# Antibody mutations against a loop surface of a Frankia regulatory protein

The antibody Fv covered a surface of a Frankia regulatory protein made mostly of loops. There, prolines and an alanine offered nonpolar surface for packing, close to the charged side chains of an aspartate and a lysine.

Target sequence: MRVIPVNETLLTNVVAVSTATPDVDLDGKPKANRDGLPVHVVQVAVTYNGDASLLKVKVAGEPPKVSVGVPVALVGLTGTQWAMTDRHGISWSAREIRPLPAAPPPAAPPAGKN

Starting design: VH: QVQLVQSGAEVKKPGSSVKVSCKASGYTFTKSYINWVRQAPGQGLEWMGEIRPSDGDIYYNEKFKAKATITADKSTSTAYMELSSLRSEDTAVYYCARAGKGPGYRFAYWGQGTTVTVSS VL: DIQMTQSPSSLSASVGDRVTITCRASQDVYKYLNWYQQKPGKAPKLLIYYADKLQSGVPSRFSGSGSGTDFTFTISSLQPEDIATYFCQQTMTLSHTFGGGTKVEIK

Structure prediction before any mutation:
């Protein structure tokens, strides 16, 4: 399974820590997906089992209208594993990064073992 | 020092074809896109297409997709553009350009241009 | 395709004048906007990239500003060697569109 679906309902404290910026290649050229839609990146802080992580989440199409510090929903979050001879990682994508109302967190179920 | 050296001027008859070369030096050819730009006499610049030499991935301006064929030869560090079924409105200067590094995507290095004249 | 509307199409100014050229994109191009100078018979030369970054070796009298859809190129004090045609270019989309050009002449 190259593309791994994520159960985003288990993530808490899901907050944008950047605005949307174009995803770029090594020459600085803006990327598009296989359908020719522009790809953007939002840096998103998430928590799982008390561990905080910073994800670079890619989304194709219209750039999400997010501000720094805004809670978001990561709709259709997936991870794609990649590996090279001396490096490996996970590339994160979402179908949508949806800003949530300004009401106080949490927007997701409380962090806990389900 | 980065250099892009293009083939010499061409005079062609309508209906023929021409293949313009762009020889790159001073950098690793497979590490940057090569772009092609045309300029008809007295006119502005028109982007025609680009190629990524590492894998040959190509994207054309739709206007030129049926006219131009862009290729790259990694073994000679040379990009090519072939123009088919030449017509008088294909008379122009054709430039190759290399992308620069850093933020943005821009044409930092240019060949000297190749004049193609199509006349009966 | 994104359309780039460059204004004016030509201008005349005196040596020492401030020259301003504008470029408007039909869609948001973020900061993916470049400025080139072209003298007759020569290839274009990159002056400004990423809206406001000066290319190495380019005199500081040249500058750029803007983001999104509206961009400005400025020559703070026009010099005789600045007689040329200037082009903007967007590179946000897969089709890298040039503006129509601005011919700058000395009065």
């Amino acid at each position: 399974m190259r593309v791994i679906p994520v159960n985003e309902t288990l993530l808490t404290n899901v907050v944008a820590v950047s605005t949307a910026t174009p995803d770029v290649d090594l020459d600085g050229k803006p990327k598009a997906n296989r359908d020719g839609l522009p790809v953007h990146v939002v840096q998103v802080a998430v928590t799982y089992n008390g561990d905080a992580s910073l994800l670079k989440v890619k989304v194709a199409g219209e750039p999400p209208k997010v501000s720094v510090g805004v809670p978001v929903a990561l709709v259709g979050l997936t991870g794609t594993q990649w590996a090279m001879t001396d490096r490996h990682g996970i590339s994160w994508s979402a179908r949508e990064i949806r800003p949530l109302p300004a009401a106080p967190p949490p927007a997701a179920p409380p962090a806990g073992k389900n | 020092q980065v250099q892009l050296v293009q083939s010499g001027a061409e005079v062609k008859k309508p209906g023929s074809s021409v293949k313009v070369s762009c020889k790159a030096s001073g950098y690793t050819f497979t590490k940057s896109y090569i772009n092609w730009v045309r300029q008809a006499p007295g006119q502005g610049l028109e982007w025609m297409g680009e190629i990524r030499p590492s894998d040959g991935d190509i994207y054309y301006n739709e206007k030129f997709k049926a006219k131009a064929t862009i290729t790259a030869d990694k073994s000679t560090s040379t990009a090519y553009m072939e123009l088919s079924s030449l017509r008088s409105e294909d008379t122009a200067v054709y430039y190759c350009a290399r992308a620069g590094k850093g933020p943005g995507y821009r044409f930092a290095y240019w060949g000297q241009g190749t004049t193609v004249t199509v006349s009966s | 395709d994104i359309q780039m509307t460059q204004s004016p199409s030509s201008l005349s100014a005196s040596v020492g004048d401030r020259v301003t050229i504008t470029c408007r994109a039909s869609q948001d191009v973020y900061k993916y906007l470049n400025w080139y100078q072209q003298k007759p018979g020569k290839a274009p030369k990159l002056l400004i990239y990423y809206a406001d970054k000066l290319q190495s070796g380019v005199p500081s009298r040249f500058s750029g500003s803007g983001s999104g859809t509206d961009f400005t190129f400025t020559i703070s004090s026009l010099q005789p060697e600045d007689i040329a045609t200037y082009f903007c270019q967007q590179t946000m989309t897969l089709s890298h569109t040039f503006g129509g050009g601005t011919k700058v002449e000395i009065k």

All structures and outcomes described here were computed, not measured in the lab. Residues are numbered sequentially along each chain, not by an antibody scheme.

In the starting model, heavy-chain E50 formed a salt bridge with target K29. Heavy-chain Y33 and Y105 lay against the same lysine, the former also meeting target D27. Light-chain Y30 rested on target P22, light-chain Y32 and M92 on target P22 and P30, and light-chain L94 on target A32. Each mutant was made from, and compared with, the best design up to that point, called the baseline.

## Heavy-chain S32F, G104L and Y105F

The mutant with heavy-chain S32F, G104L and Y105F underperformed the starting design in silico. Heavy-chain S32 in CDR-H1 and G104 in CDR-H3 had grazed target D27, so larger side chains may have crowded that loop. The mutant could not be placed reliably on the target, leaving the cause uncertain.

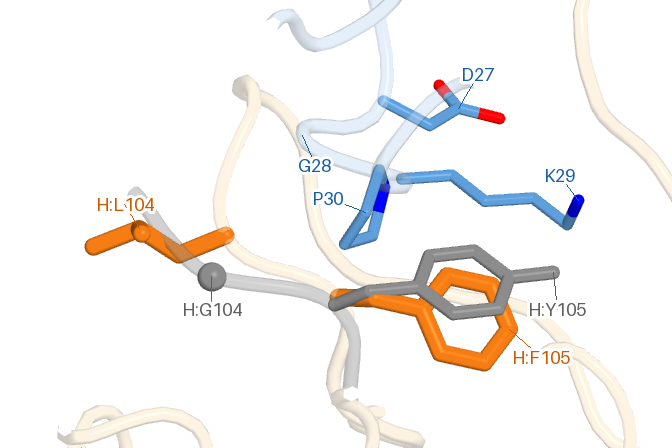
Heavy-chain Y105F and G104L overlaid on the baseline pose, with old side chains in gray, new ones in orange and target D27 to P30 in blue. Throughout, dashed lines are the polar contacts of just the one model drawn; the text follows the consensus of the predictions, so the two can differ.

## Heavy-chain G102E and G104L

Heavy-chain G102E with G104L scored below the baseline. Of these CDR-H3 glycines, only G104 had reached the target, lightly, at D27 and G28. No dependable pose emerged, though lost flexibility or a new negative charge near target aspartates could have contributed.

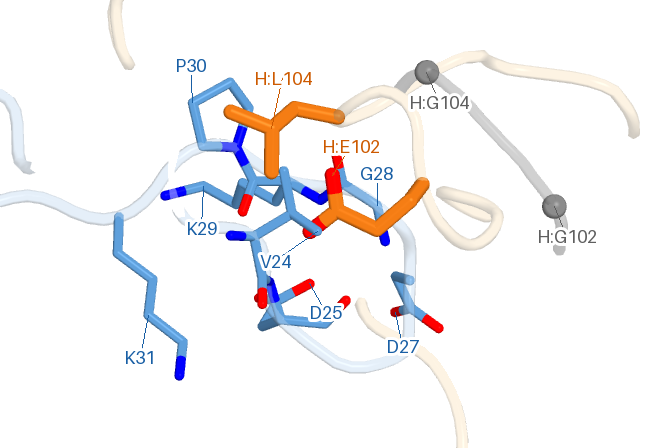
Heavy-chain G102E and G104L overlaid on the baseline pose near target D25, D27, G28 and K29.

## Heavy-chain Y33L and light-chain Y30W

For heavy-chain Y33L with light-chain Y30W, the predicted effect was negative. The first mutation removed a CDR-H1 ring from target D27 and K29, while the second enlarged a CDR-L1 ring on target P22. The new contacts were too uncertain to assign the loss to either.

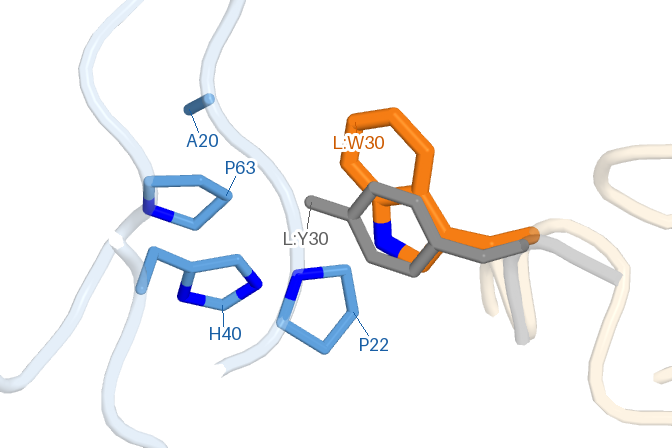
Light-chain Y30W overlaid on the baseline pose beside target A20, P22, H40 and P63.

## Heavy-chain Y33E and G104Q

The heavy-chain pair Y33E and G104Q was predicted to be deleterious. Glutamate replaced the ring against target D27 and K29, and glutamine added bulk beside target D27 and G28. Repulsion from the aspartate was plausible, but there was no reliable complex in which to check it.

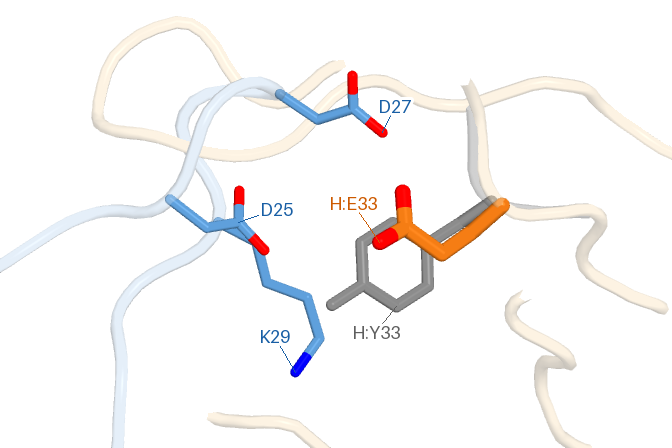
Heavy-chain Y33E overlaid on the baseline pose with target D25, D27 and K29.

## Heavy-chain G104I, light-chain Y32V and T91K

Combining heavy-chain G104I with light-chain Y32V and T91K gave a mutant that scored below the baseline. Its placement was unresolved. Valine probably covered target P22 and P30 less well than tyrosine had, but the CDR-L3 lysine near target P30 or the bulkier CDR-H3 could also have been responsible.

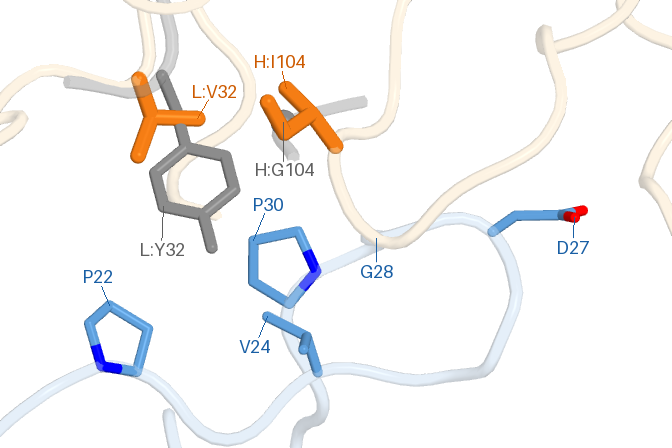
Light-chain Y32V and heavy-chain G104I overlaid on the baseline pose near target P22, V24, D27, G28 and P30.

## Heavy-chain E50P and G104S

Heavy-chain E50P with G104S underperformed in silico. Proline removed the CDR-H2 carboxylate that had paired with target K29 and may have strained the backbone. This seemed the likelier cause, although the mutant had no trustworthy pose and the serine could not be excluded.

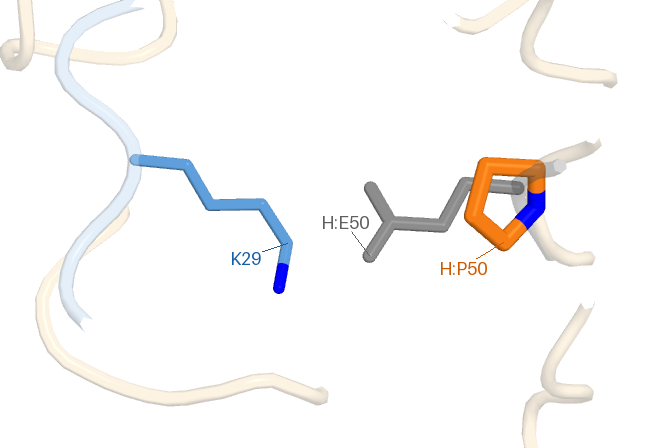
Heavy-chain E50P overlaid on the baseline pose next to target K29.

## Heavy-chain Y105E and light-chain M92F

The predicted effect of heavy-chain Y105E with light-chain M92F was negative. The ring along target K29 became an acid, and the flexible methionine on target P22 and P30 became a rigid ring. Either might have disturbed packing, but the binding geometry was uncertain. The starting design remained the baseline.

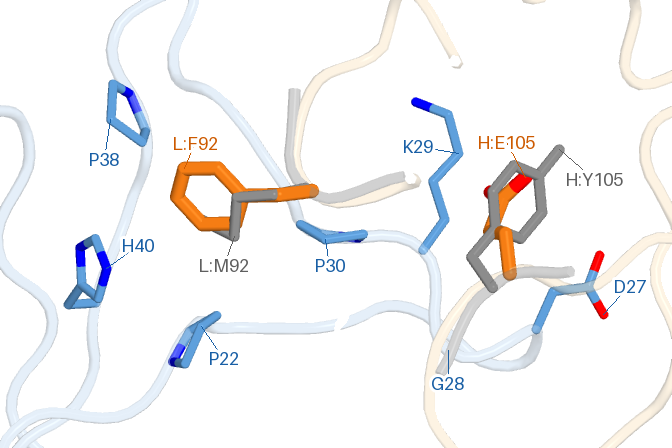
Light-chain M92F and heavy-chain Y105E overlaid on the baseline pose around target P22, K29, P30 and P38.

## Light-chain Y30W and Y32F

Light-chain Y30W with Y32F scored far above the baseline and replaced it. In CDR-L1, Y30 had met only target P22, whereas the broader tryptophan also reached target H40 and P63. Light-chain F32 retained target P22 and P30 and added target V24.

A larger ring at one position and the loss of a hydroxyl at the other probably suited this largely nonpolar patch. The tryptophan had also appeared in a losing mutant, alongside heavy-chain Y33L, a reminder that a combination's outcome need not apply to each member.

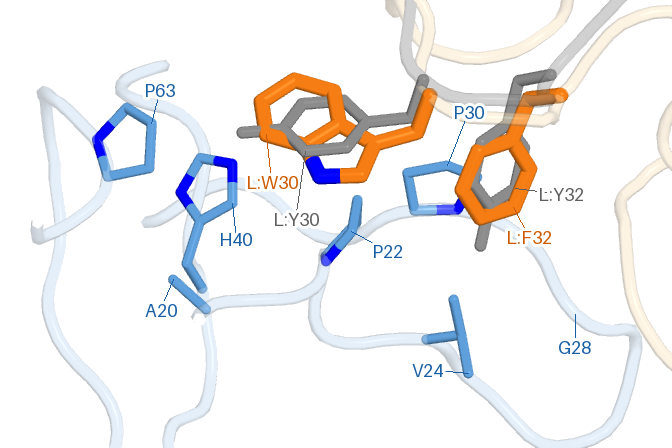
Light-chain Y30W and Y32F with target P22, V24, P30, H40 and P63.

## Heavy-chain A99S and K101R

Heavy-chain A99S with K101R outperformed the baseline in silico, and both were carried forward. Neither CDR-H3 position had held a steady contact. Heavy-chain S99, with its added hydroxyl, now lay against target D27 and hydrogen-bonded to it, while the arginine only brushed target L26. Heavy-chain Y33 also gained a hydrogen bond to target D25, and the backbones of heavy-chain G102 and target L26 paired. Closer polar engagement of the loop may have explained the gain.

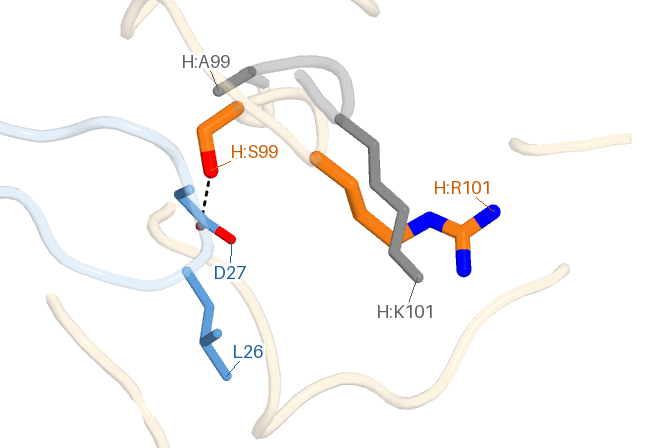
Heavy-chain A99S and K101R beside target L26 and D27.

## Heavy-chain G102R and light-chain H96Y

Together, heavy-chain G102R and light-chain H96Y were predicted to be beneficial and entered the baseline. In CDR-L3, histidine had scarcely reached target K29, but the longer tyrosine hydrogen-bonded to it. The glycine had bonded to the backbone of target L26 and G28, and the arginine did so only at target L26.

Light-chain T93 gained packing against target P38, while heavy-chain Y33 and S99 lost their hydrogen bonds to target D25 and D27, respectively. The new contacts apparently outweighed these losses.

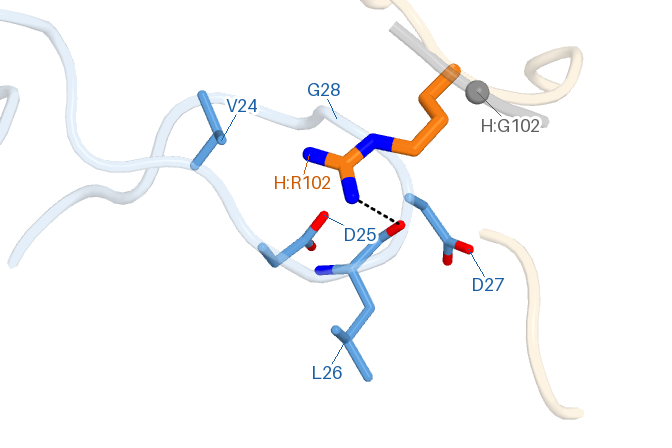
Heavy-chain G102R near target V24 to G28, with the previous binder overlaid on the new pose.

## Heavy-chain Y33K and R101K

The mutant carrying heavy-chain Y33K and R101K scored below the baseline. Heavy-chain K33 stayed against target K29 and added salt bridges to target D25 and D27, while heavy-chain position 101 remained peripheral. However, the hydrogen bonds from light-chain Y96 to target K29 and from heavy-chain R102 to target L26 disappeared, as did light-chain T93 packing on target P38. The charge pairing seemingly came at the expense of fit elsewhere.

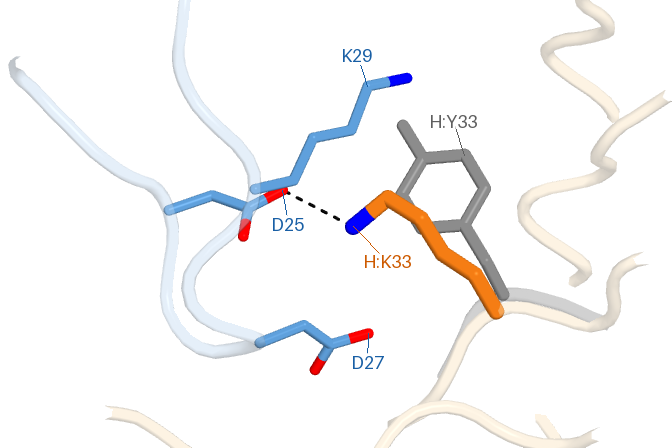
Heavy-chain Y33K with target D25, D27 and K29, the previous binder overlaid on the new pose.

## Heavy-chain Y59V and G104T

Heavy-chain Y59V with G104T had a strongly negative predicted effect. The CDR-H2 tyrosine had rested on target A32, and the shorter valine made no steady contact. Threonine, like glycine, only skimmed target D27 and G28. The hydrogen bonds of heavy-chain R102 and light-chain Y96 and the packing of light-chain T93 were again lost, suggesting a disturbance beyond the mutated sites.

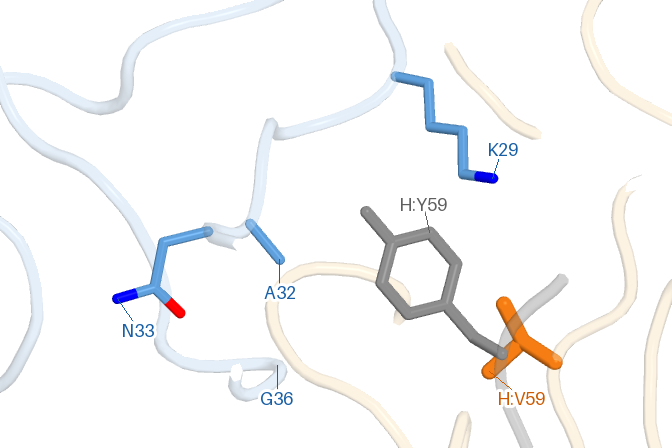
Heavy-chain Y59V with target K29, A32, N33 and G36.

## Heavy-chain Y33R and light-chain S95L

Heavy-chain Y33R with light-chain S95L underperformed in silico. Arginine kept the packing against target K29 and formed salt bridges with target D25 and D27, while light-chain position 95 had no steady contact before or after. Heavy-chain R102 lost its bond to target L26, and light-chain T93 its packing on target P38. As with lysine, pairing the aspartates did not appear to compensate.

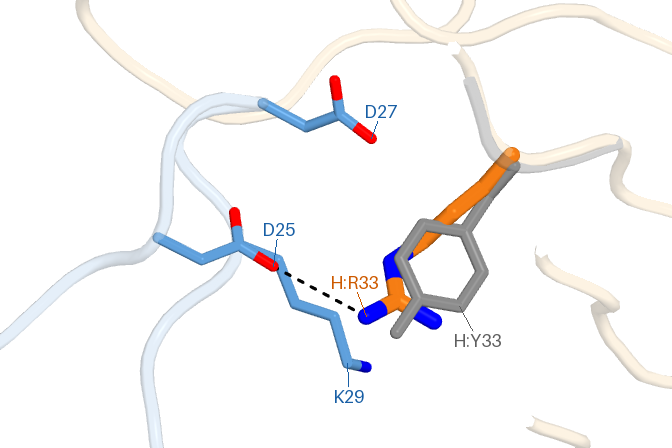
Heavy-chain Y33R near target D25, D27 and K29, with the previous binder overlaid on the new pose.

## Heavy-chain Y33D and light-chain F32Y

With heavy-chain Y33D and light-chain F32Y, the design scored far below the baseline. Aspartate exchanged packing on target K29 for a salt bridge, but that lysine lost its bond to light-chain Y96 and lay near the like charge of heavy-chain R52. Light-chain Y32 hydrogen-bonded to the backbone of target G28 and kept target P30, but no longer covered target P22 and V24. Both mutations traded packing for polar contacts, probably a poor exchange here.

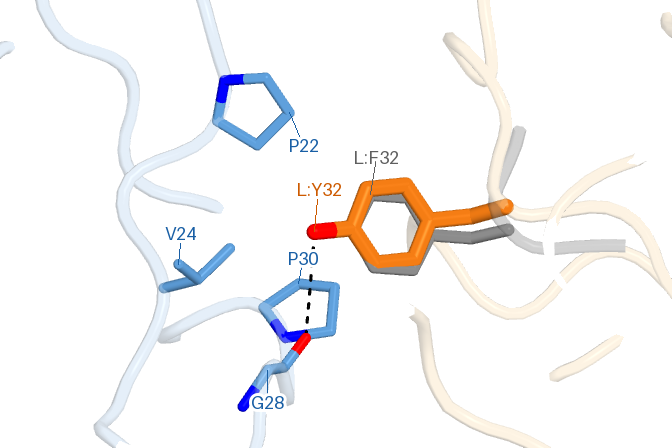
Light-chain F32Y with target P22, V24, G28 and P30.

## Heavy-chain S54G and R101K, light-chain L94Y

The predicted effect of heavy-chain S54G and R101K with light-chain L94Y was positive, and all three were kept. The CDR-L3 leucine had by then only grazed target A32 and G36. Tyrosine packed against both and hydrogen-bonded to target K29, supplying a flat surface and a polar tip at once. Heavy-chain position 54 stayed off the target and position 101 barely met target D27, making the tyrosine the likeliest contributor, though it was not tested alone.

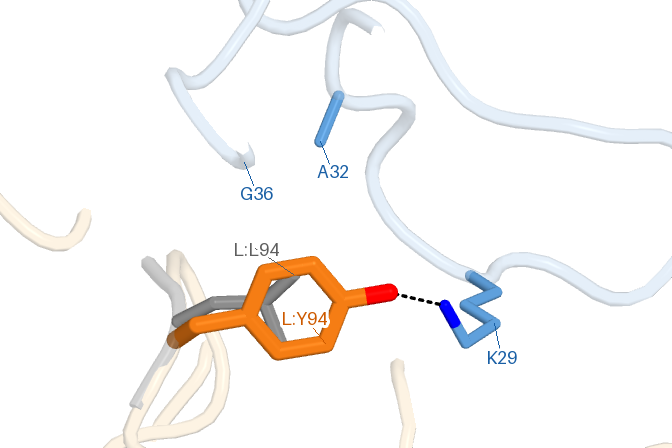
Light-chain L94Y with target K29, A32 and G36.

## Heavy-chain F29I and light-chain F32Y

Heavy-chain F29I with light-chain F32Y was predicted to be deleterious. Neither residue at heavy-chain position 29 held a target contact, although an effect on CDR-H1 shape was possible. The light-chain tyrosine again kept target P30 and gave up target P22 and V24, supporting the inference that a hydroxyl suited this site poorly.

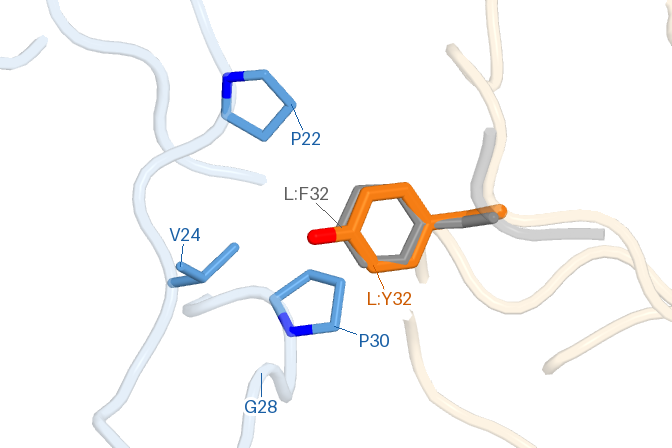
Light-chain F32Y beside target P22, V24, G28 and P30.

## Heavy-chain R102P and Y105F

Heavy-chain R102P with Y105F scored below the baseline. Proline packed against target D27 and G28, which the arginine touched only lightly in this baseline, and phenylalanine preserved the packing on target K29. These contacts did not explain the decline.

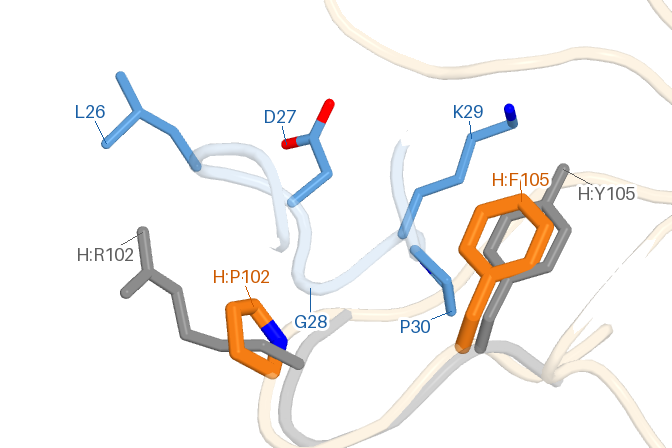
Heavy-chain R102P and Y105F along target L26 to P30.

## The accumulated mutations

The best design carried heavy-chain S54G, A99S and G102R and light-chain Y30W, Y32F, L94Y and H96Y, with heavy-chain position 101 back at lysine. It far outperformed the starting design in silico, and its interface was predicted with confidence.

Final design: VH: QVQLVQSGAEVKKPGSSVKVSCKASGYTFTKSYINWVRQAPGQGLEWMGEIRPGDGDIYYNEKFKAKATITADKSTSTAYMELSSLRSEDTAVYYCARSGKRPGYRFAYWGQGTTVTVSS VL: DIQMTQSPSSLSASVGDRVTITCRASQDVWKFLNWYQQKPGKAPKLLIYYADKLQSGVPSRFSGSGSGTDFTFTISSLQPEDIATYFCQQTMTYSYTFGGGTKVEIK

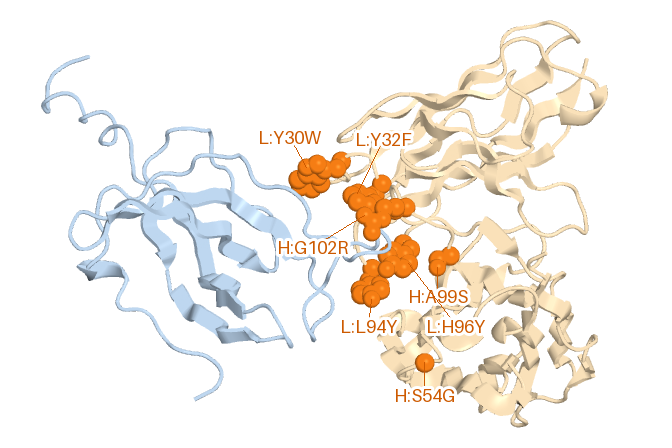
The whole final complex, with the target in pale blue, the binder in pale orange and side chains that differ from the start as orange spheres.

## What the predictions favored

The predictions favored surrounding target K29 with an acid at heavy-chain E50, rings at heavy-chain Y33 and Y105, and hydrogen-bonding tyrosines at light-chain Y94 and Y96. They also favored broad nonpolar cover around target P22, with light-chain M92 on the proline, light-chain W30 extending to target T21, H40 and P63, and light-chain F32 to target V24 and P30. Nearby, heavy-chain Y59 bonded to the backbone of target D35 and joined light-chain Y94 on target G36, while light-chain T93 met target P38.

The disfavored mutants included those with a charge or leucine at heavy-chain position 33, tyrosine or valine at light-chain position 32, or a replacement for heavy-chain E50, Y59, G104 or Y105. Every mutation came with others, so these preferences remained inferences. Overall, the predictions favored keeping aromatic packing and adding hydrogen bonds around it over trading rings for new salt bridges.